# Antibody Fv design against hydrogen peroxide-dependent heme synthase

The target is hydrogen peroxide-dependent heme synthase.

Target sequence (residues carry no prefix): MLSVAFVGGPTGAWQVERVAAVVGRALPAVPRLEVVEGKEDLAGTPTWILRGVTSNLRYTRQDEAVSLAARQEPLGRAPATRAALIPITKSDAWWQLAQDARREILEESSHHIAVGLEYLPAIARRLHHGRDLGAEFDFLTWFEYRPEDSDAFEDLVHRLRKTPEWTFIAREIDIRLSR

Starting Fv (heavy chain H:, light chain L:, each numbered sequentially): VH: QVQLVQSGAEVKKPGSSVKVSCKASGGSLDDFPISWVRQAPGQGLEWMGWIFHILRRKNYAQKFQGRVIITADESSNTAYMELNSLKSEDTAVYYCAKIDFDYDEYLLELTIGDLDIWGQGTMVTVSS VL: DIVLTQTPLSLPVSLGDQASISCRSSQSLLHSNGNTYLHWYLQKPGQSPKLLIYKVSNRASGVPDRFSGSGSGTDFTLKISRVEAEDLGVYFCSQTSESNRITFGAGTKLELK

Computed backbone of the complex, before any changes:
């Protein structure tokens, strides 16, 4: 499990092209974004900090873990000079559902994982969880891609926003980045 | 390379409280849960509770509910177990241990497993 | 809570013997995710417990292949094909399958005749 902070402010490796409120309250515009991995003290005067943790798959069967890793494009590829950070919070109605009901909406009704797999290896992604931490957003999804794959990324987010799962979004910010 | 180092032995009177510390090195308490397990002299292992502090989750054994308080301090990378209203039968070695776990990417389901790294133990003696 | 019953409670052996320790659960340890969270620990004299076997049959890092675990549902076995002096101590089974709670067996003392 990896702790990650997305730091918006005057400095960072990524230029912020836009910060858009898709659903709910906005997030202040910033010129730069830094992705900080691990337990490091943050320097300077950031405008905002979004925190999350990745999953941990200690007991997942070996063949499932190998199959999943083989599909996921690594982050940090030099040609991938575009990124997106999509913070979301789901409604109280979502969190009041039983776990098997959430699983059904996520995959049996919305095909969230299957849709994402259609865009690999072009659209690399990593999911970060914030809810159990008490963070500002429930989920932070980071995407990296080449400029020529930008239309594929727009198609991916358009499809996800039309799913039954997306009826449970209470807040969504769309942050577009370049480097 | 995670290591767990516990505070030293303690002698306590009945009715008092004890607080045992467990400092992690080679890893952060943000990354794994800590379990507390005790062993009375010549006896077996008895689970007391666990904490996964970054996820704000705890679980206590029913026997200790209301008497045990398990906490963590991120800044010192230290977990604590406090046991109140001590009795002579609380005389034991108290261990902390790292728990291996799964944490689901989409549904935030935590499933704990084995205790892979143990502290050295802390002897607590309760006598009048 | 789930109760784990170990047999025998004491197991006298000679070096080089095979040894077999049983752990029986009061209910199935099959988790809804398809895994069985039954683990084995060894506590040598004067030491903290150490993980031997996780998830029924998987040896922890550095554990010799003379140790093997088996079983399903409610019945589990730890076997040592050739007992060595370093294997002496108390063996505990443990479960984490139910409600993220932990239970231990009473222990089996492996000791020289």
């Amino acid at each position: 499990m990896l702790s990650v902070a997305f730091v918006g402010g005057p400095t960072g490796a990524w230029q912020v092209e836009r910060v858009a409120a898709v659903v709910g309250r906005a997030l202040p515009a910033v010129p730069r974004l830094e992705v900080v991995e691990g337990k490091e003290d943050l320097a300077g005067t950031p405008t905002w900090i979004l925190r999350g943790v990745t999953s941990n798959l200690r007991y997942t069967r070996q063949d499932e873990a190998v199959s999943l890793a083989a599909r996921q494009e690594p982050l940090g590829r030099a040609p991938a000079t575009r990124a997106a950070l999509i913070p979301i919070t789901k409604s109280d109605a979502w969190w009041q559902l039983a776990q098997d009901a959430r699983r059904e909406i996520l995959e049996e009704s919305s095909h969230h994982i299957a849709v994402g797999l259609e865009y690999l290896p072009a659209i690399a992604r990593r999911l970060h969880h914030g809810r159990d931490l008490g963070a500002e957003f429930d989920f932070l999804t980071w995407f990296e891609y080449r400029p020529e794959d930008s239309d594929a990324f727009e198609d991916l987010v358009h499809r996800l926003r039309k799913t039954p799962e997306w009826t449970f979004i209470a807040r969504e910010i769309d942050i577009r980045l370049s480097r | 390379q995670v290591q767990l180092v516990q505070s030293g032995a303690e002698v306590k009177k009945p009715g008092s409280s004890v607080k045992v510390s467990c400092k992690a090195s080679g890893g952060s308490l943000d990354d794994f849960p800590i379990s507390w397990v005790r062993q009375a002299p010549g006896q077996g292992l008895e689970w007391m509770g666990w904490i996964f502090h970054i996820l704000r989750r705890k679980n206590y054994a029913q026997k200790f509910q209301g008497r045990v308080i398990i906490t963590a301090d991120e800044s010192s990378n230290t977990a604590y177990m406090e046991l109140n209203s001590l009795k002579s039968e609380d005389t034991a070695v108290y261990y902390c241990a790292k728990i291996d776990f799964d944490y689901d990417e989409y549904l935030l389901e935590l499933t704990i497993g084995d205790l892979d790294i143990w502290g050295q133990g802390t002897m607590v003696t309760v006598s009048s | 809570d789930i109760v784990l019953t170990q047999t025998p409670l004491s197991l006298p052996v000679s070096l080089g013997d095979q040894a077999s320790i049983s752990c029986r659960s009061s209910q199935s340890l099959l988790h809804s995710n398809g895994n069985t969270y039954l683990h084995w620990y060894l506590q040598k004299p004067g030491q903290s417990p150490k993980l031997l076997i996780y998830k029924v049959s998987n040896r922890a890092s550095g554990v010799p292949d003379r140790f093997s675990g088996s079983g399903s549902g409610t019945d589990f076995t730890l076997k040592i094909s050739r007992v060595e002096a370093e294997d002496l101590g108390v063996y505990f089974c443990s479960q984490t399958s139910e409600s993220n709670r932990i239970t231990f067996g009473a222990g089996t003392k492996l000791e020289l005749k």

All structures and effects on binding described here are computed, and none has been tested by experiment.

## CDR-H3 against the target's helices and loops

The first trial is H:Leu107→His. This CDR-H3 leucine lies against the helical residues Arg102 and Arg103, and its backbone hydrogen-bonds to Gln99. Predicted affinity is much lower. The variant has no reliable modeled pose, but a polar ring is probably a poor substitute for a leucine resting on the hydrocarbon stems of two arginines.

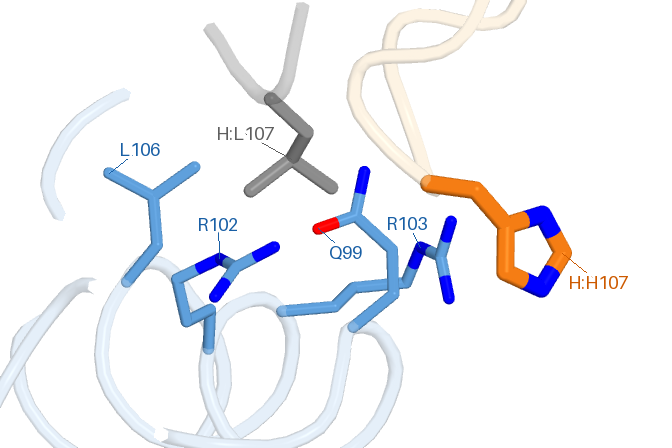
H:Leu107→His, laid onto the earlier pose near Gln99, Arg102, Arg103 and Leu106, with the old side chain gray, the new one orange and target residues blue. Dashes in these pictures mark polar contacts in a single prediction; the discussion ignores those that don't recur across predictions.

H:Leu107→Phe replaces the same leucine beside Arg102 and Arg103 with a nonpolar ring. It is expected to reduce affinity, though less severely than histidine, and again the pose is uncertain. Together the two trials suggest that the site prefers both the nonpolar character and the branched shape of leucine.

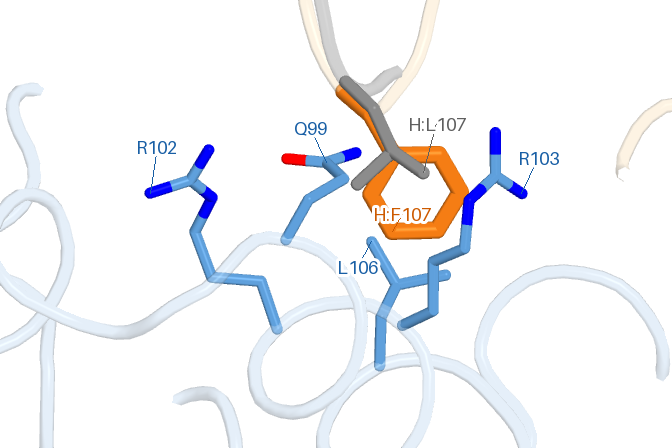
H:Leu107→Phe near Gln99, Arg102, Arg103 and Leu106.

H:Asp102→Asn removes a charge from CDR-H3. The aspartate sits against the target loop at Leu57, Arg58 and Tyr59, hydrogen-bonding to the backbone of the latter two. The mutation is predicted to improve binding and enters the running best.

The asparagine itself holds no consistent contact with the target. Instead, H:Asp31 gains a hydrogen bond to the Met1 backbone, and H:Ile54 and H:Tyr103 settle against Met1. Meanwhile H:Phe101 leaves Met1, H:Leu55 leaves Asp132, and H:Arg56 loses its bond to the Asp132 backbone. The benefit may therefore be indirect, arising from a rearranged interface.

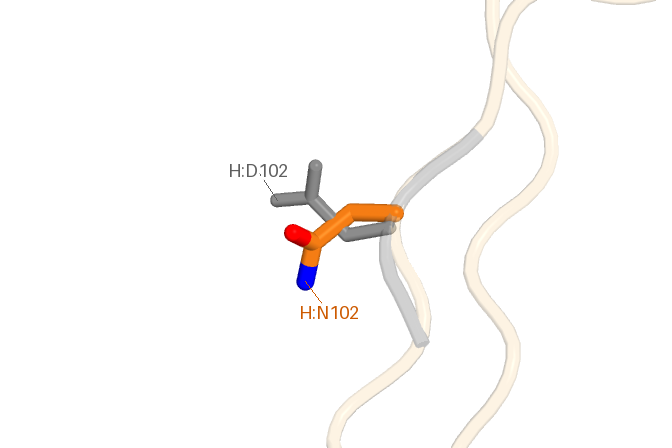
H:Asp102→Asn, with the old binder laid onto the new pose and no target residue close enough to draw.

## Contacts around Met1, His129 and Asp132

H:Phe52→Met + H:Arg57→Ser alters two CDR-H2 residues: the phenylalanine rests on Met1, and the arginine forms a salt bridge with Asp132. The pair is predicted to impair binding severely, and no dependable pose emerges. Serine cannot supply the positive charge and methionine lacks a flat ring, but the trial cannot apportion the loss between them.

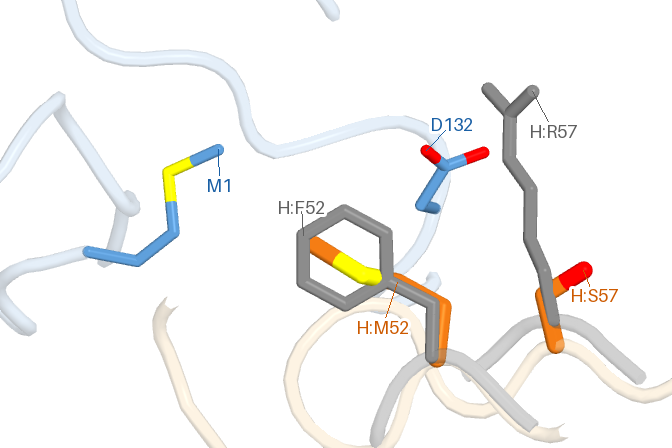
H:Phe52→Met + H:Arg57→Ser, laid onto the earlier pose near Met1 and Asp132.

In H:Tyr103→Ala + H:Leu108→Gly, both mutations fall in CDR-H3. The tyrosine touches Met1 and His129 and hydrogen-bonds to the histidine, while the leucine nestles among Trp95, His129, Arg131 and Phe139. Predicted affinity is far lower than for the running best. The model cannot place this variant with confidence. Removing two large side chains plausibly leaves this largely aromatic surface unfilled, although neither mutation is tested alone.

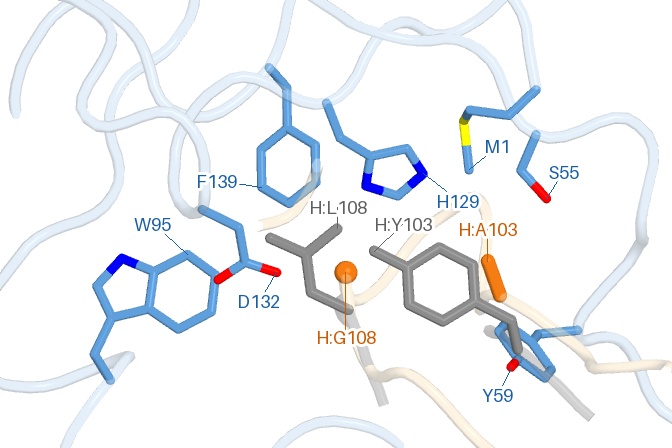
H:Tyr103→Ala + H:Leu108→Gly, with Met1, Trp95, His129 and Phe139 among the target residues shown.

H:Asp31→Glu + H:Tyr103→Val lengthens the CDR-H1 aspartate that bonds to the Met1 backbone and replaces the tyrosine lying on Met1 and His129. This combination is expected to reduce affinity sharply, and its pose is unresolved. As in the previous trial, the ring at H:103 is gone, which hints that it matters. The longer acid at H:31 could also be responsible.

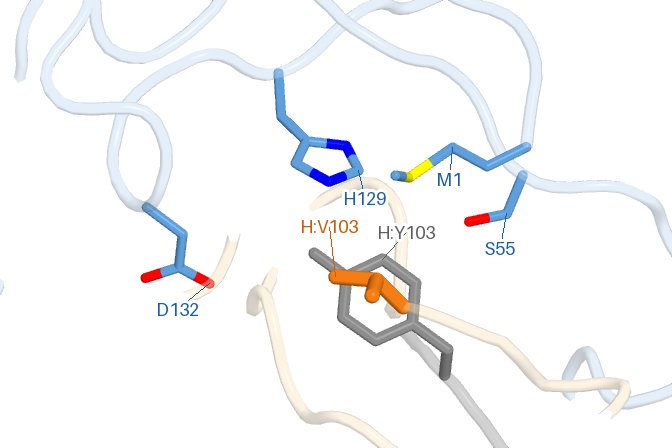
H:Tyr103→Val near Met1, Ser55, His129 and Asp132.

H:Leu55→Thr puts a smaller, polar residue in place of a CDR-H2 leucine that contacts Met1. It is predicted to be harmless but brings no clear gain, so the running best keeps leucine.

The pose shifts, and the threonine lies against Asp132. H:Asp31 trades its Met1 hydrogen bond for a salt bridge with Lys39, H:Asp100 bonds to Asn56, and H:Phe101 returns to Met1, while H:Ile54 loses both Met1 and Val53. These gains and losses may roughly cancel.

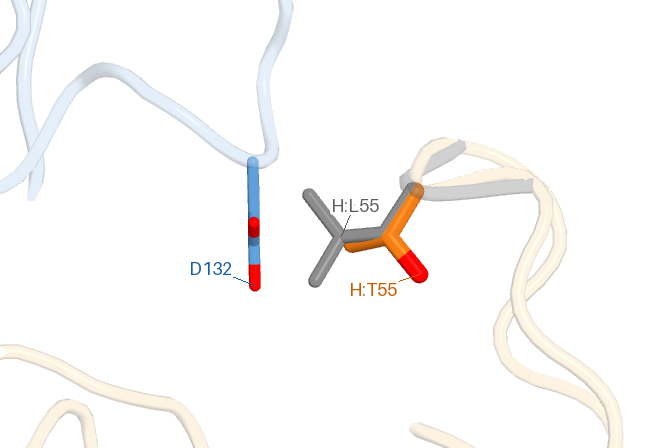
H:Leu55→Thr beside Asp132, with the old binder laid onto the new pose.

Next door, H:Ile54→Leu moves the branch point of a side chain that packs against Met1 and the strand residue Val53. Predicted affinity is lower. The leucine contacts Leu133 instead, and two hydrogen bonds disappear: H:Asp31 to the Met1 backbone and H:Tyr103 to His129. New contacts from H:Ser28 and H:Asp30 to Lys39, and from H:Leu55 to Asp132, apparently do not compensate. Isoleucine's shape seems better suited to the Met1 and Val53 surface.

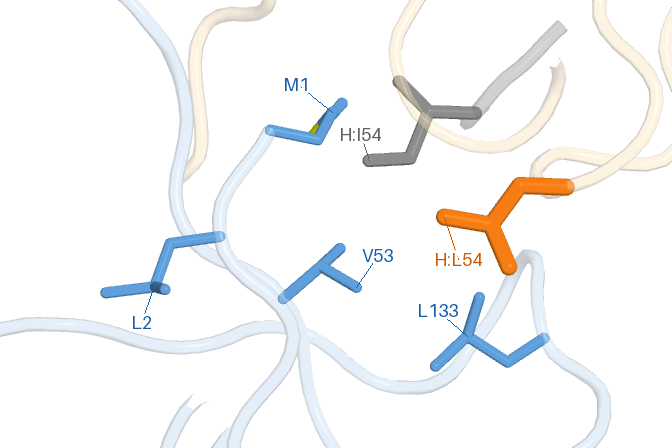
H:Ile54→Leu among Met1, Leu2, Val53 and Leu133.

H:Ile54→Gly + H:Arg56→Gly removes that isoleucine from Met1 and Val53, along with an arginine that lies on Leu133 and hydrogen-bonds to its backbone. The double mutation is predicted to be very harmful. H:Gly54 only grazes Leu133, H:Gly56 makes faint contact with Asp132 and Leu133, and H:Tyr103 comes away from Met1. Lost packing and a more flexible CDR-H2 are both plausible causes.

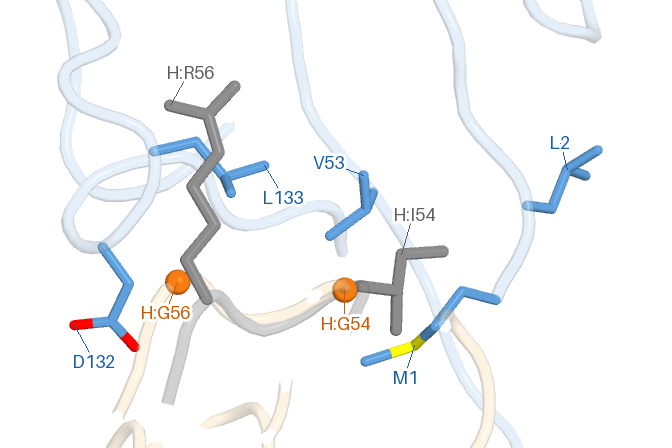
H:Ile54→Gly + H:Arg56→Gly near Met1, Leu2, Val53, Asp132 and Leu133.

H:Tyr103→Trp + H:Gly113→Asp enlarges the ring that meets Met1 and His129, and adds an acid at a CDR-H3 position with no persistent target contact. The pair is expected to enhance affinity, and both mutations join H:Asn102 in the running best.

Tryptophan still lies on Met1 and His129, without the tyrosine's hydrogen bond. H:Ile54 now also reaches Leu2, and H:Phe101 regains Met1. A broader ring may consolidate this nonpolar cluster. However, H:Asp113 could influence the loop's shape even though it too has no stable target contact, so the credit belongs to the pair.

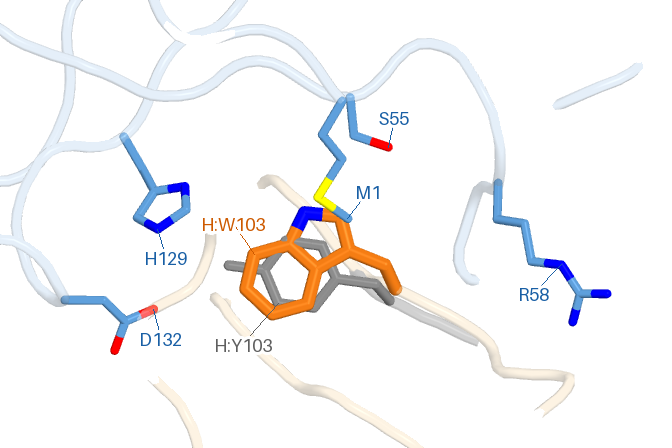
H:Tyr103→Trp, with Met1, Arg58, His129 and Asp132 among the surrounding target residues.

## CDR-H1 and the neighboring heavy-chain loops

H:Asp31→Met replaces an aspartate that, in the running best, hydrogen-bonds to the Met1 backbone and touches Leu57. It is predicted to impair binding greatly, leaving no trustworthy pose. Methionine is a poor hydrogen-bond partner, and the earlier variant carrying glutamate here also fared badly, so the position probably favors a short polar side chain.

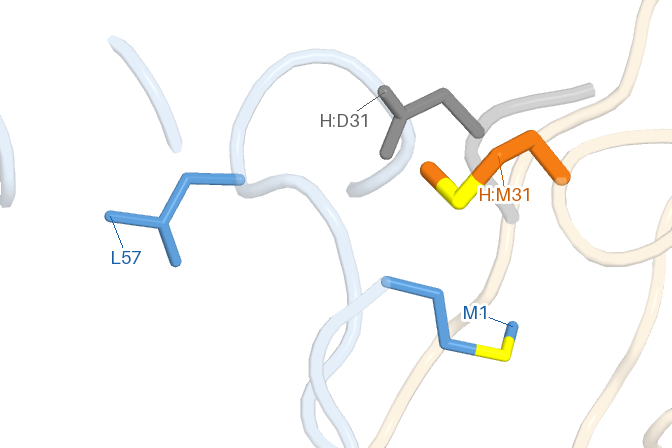
H:Asp31→Met near Met1 and Leu57.

H:Asp30→Glu + H:Arg56→Lys preserves the charge at both positions. The aspartate forms a salt bridge with Lys39 and a backbone-to-backbone hydrogen bond with Met1, while the arginine packs on Leu133 and bonds to its backbone. Predicted affinity is much lower. Glutamate keeps the salt bridge and lysine keeps the Leu133 packing, but both hydrogen bonds vanish, as does the contact of H:Phe101 with Met1. Geometry appears to matter here as well as charge.

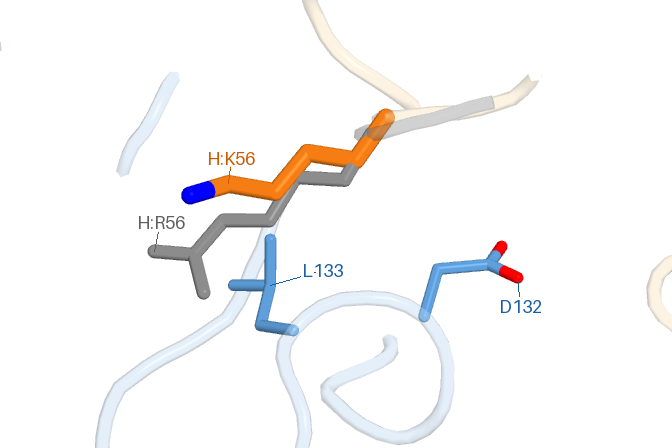
H:Arg56→Lys beside Asp132 and Leu133.

H:Asp30→Glu is then tried alone, on the same aspartate that holds Met1 and Lys39. It is expected to reduce affinity, though by less than the pair. The glutamate merely brushes Met1 and here forms no salt bridge. Both glutamate variants lose the backbone bond to Met1, suggesting that the shorter acid helps position CDR-H1. The larger drop with the pair implies that lysine at H:56 adds a cost of its own, at least alongside glutamate.

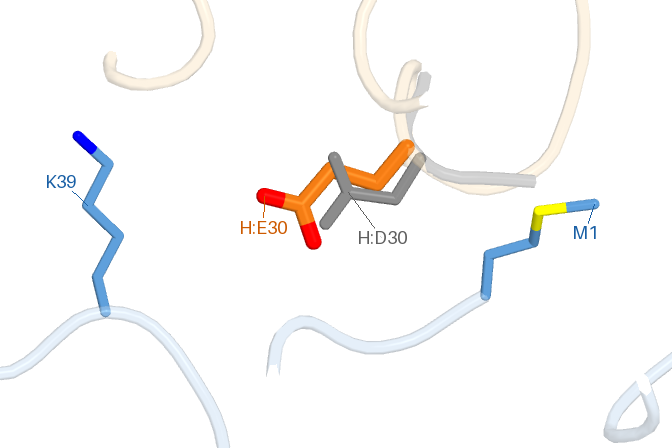
H:Asp30→Glu near Met1 and Lys39.

H:Glu105→Trp introduces a bulky ring in CDR-H3, where the glutamate rests against the strand residue Leu127. The mutation is predicted to be highly harmful. With no credible pose, contacts cannot explain the result, although crowding and the loss of a negative charge near an arginine-rich surface are both possible.

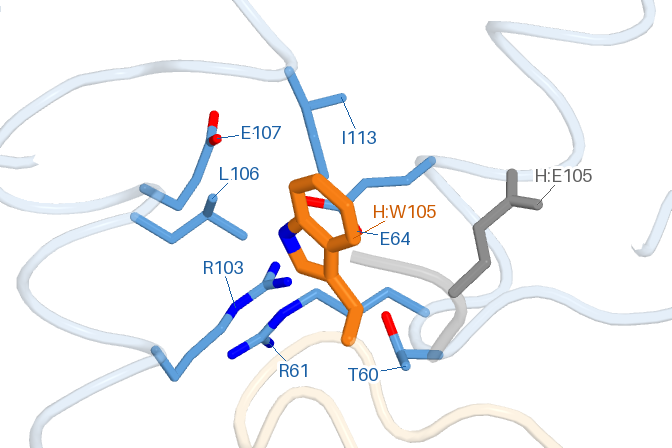
H:Glu105→Trp, laid onto the earlier pose, with Thr60, Arg61, Arg103, Leu106 and Ile113 among the target residues shown.

H:Leu55→Ile + H:Phe101→Ile changes a CDR-H2 residue and a CDR-H3 residue that both pack against Met1. Predicted affinity is far lower. H:Ile55 makes only glancing contact with Met1, Val53, Asp132 and Leu133, and H:Ile101 has no lasting target contact. H:Asp30 loses its backbone bond to Met1, while H:Glu109 gains a hydrogen bond to Gln99. The earlier tolerance of threonine at H:55 points toward the missing phenylalanine, but that was a different background, and neither isoleucine is tested alone.

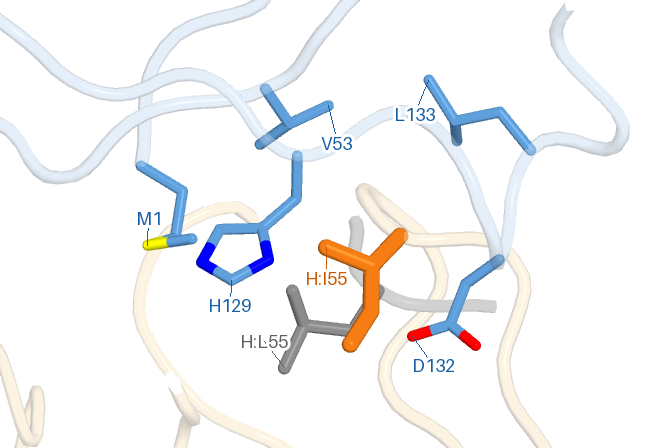
H:Leu55→Ile near Met1, Val53, His129, Asp132 and Leu133.

## What the target wants from a binder

The best design overall carries H:Asp102→Asn + H:Tyr103→Trp + H:Gly113→Asp. Its predicted affinity is much higher than that of the starting Fv, and its interface is modeled with confidence.

Final sequence: VH: QVQLVQSGAEVKKPGSSVKVSCKASGGSLDDFPISWVRQAPGQGLEWMGWIFHILRRKNYAQKFQGRVIITADESSNTAYMELNSLKSEDTAVYYCAKIDFNWDEYLLELTIDDLDIWGQGTMVTVSS VL: DIVLTQTPLSLPVSLGDQASISCRSSQSLLHSNGNTYLHWYLQKPGQSPKLLIYKVSNRASGVPDRFSGSGSGTDFTLKISRVEAEDLGVYFCSQTSESNRITFGAGTKLELK

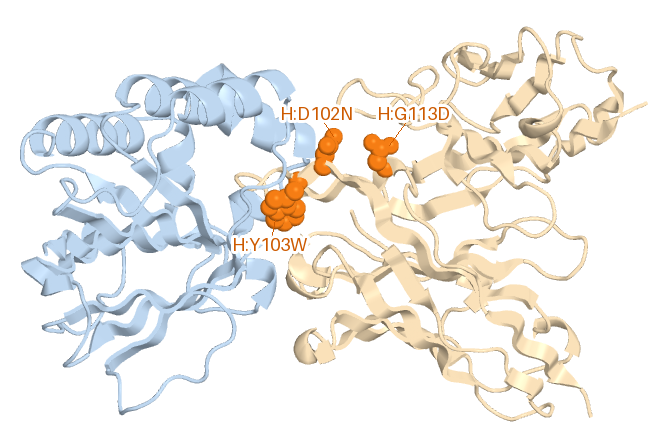
The final complex, with the target pale blue, the binder pale orange and side chains that differ from the start as orange spheres.

The predictions favor an interface carried by the heavy chain. The starting contacts of L:Tyr37, L:Tyr54 and L:Lys55 with Arg58 or Tyr59 are absent from the final model. Met1 is instead surrounded by H:Phe52, H:Ile54, H:Leu55, H:Phe101 and H:Trp103. This cluster appears to want isoleucine at H:54 and aromatic rings, especially a large one at H:103, whereas H:55 accepts threonine.

Around it, the models favor short acids at H:30 and H:31 for the Met1 backbone, with H:Asp30 and the framework residue H:Glu74 pairing with Lys39. Arginines at H:56 and H:57 engage the Leu133 backbone and Asp132, though both are varied only in pairs. At H:102, neutral asparagine is preferred to aspartate.

A second patch rests on CDR-H3. Leucine is favored at H:107, against Arg102, Arg103 and Leu106, and H:Leu108 fills the space among Trp95, His129, Arg131 and Phe139. H:Tyr106, never varied, covers target residues Leu106, His112, Ile113 and Leu127.

The predictions argue against rings at H:107, tryptophan at H:105, longer side chains at H:30 or H:31, and stripping the large contact residues down to glycine or alanine. Even swaps that preserve charge or hydrophobicity can lower predicted affinity on this surface, so side-chain shape deserves as much attention as chemistry.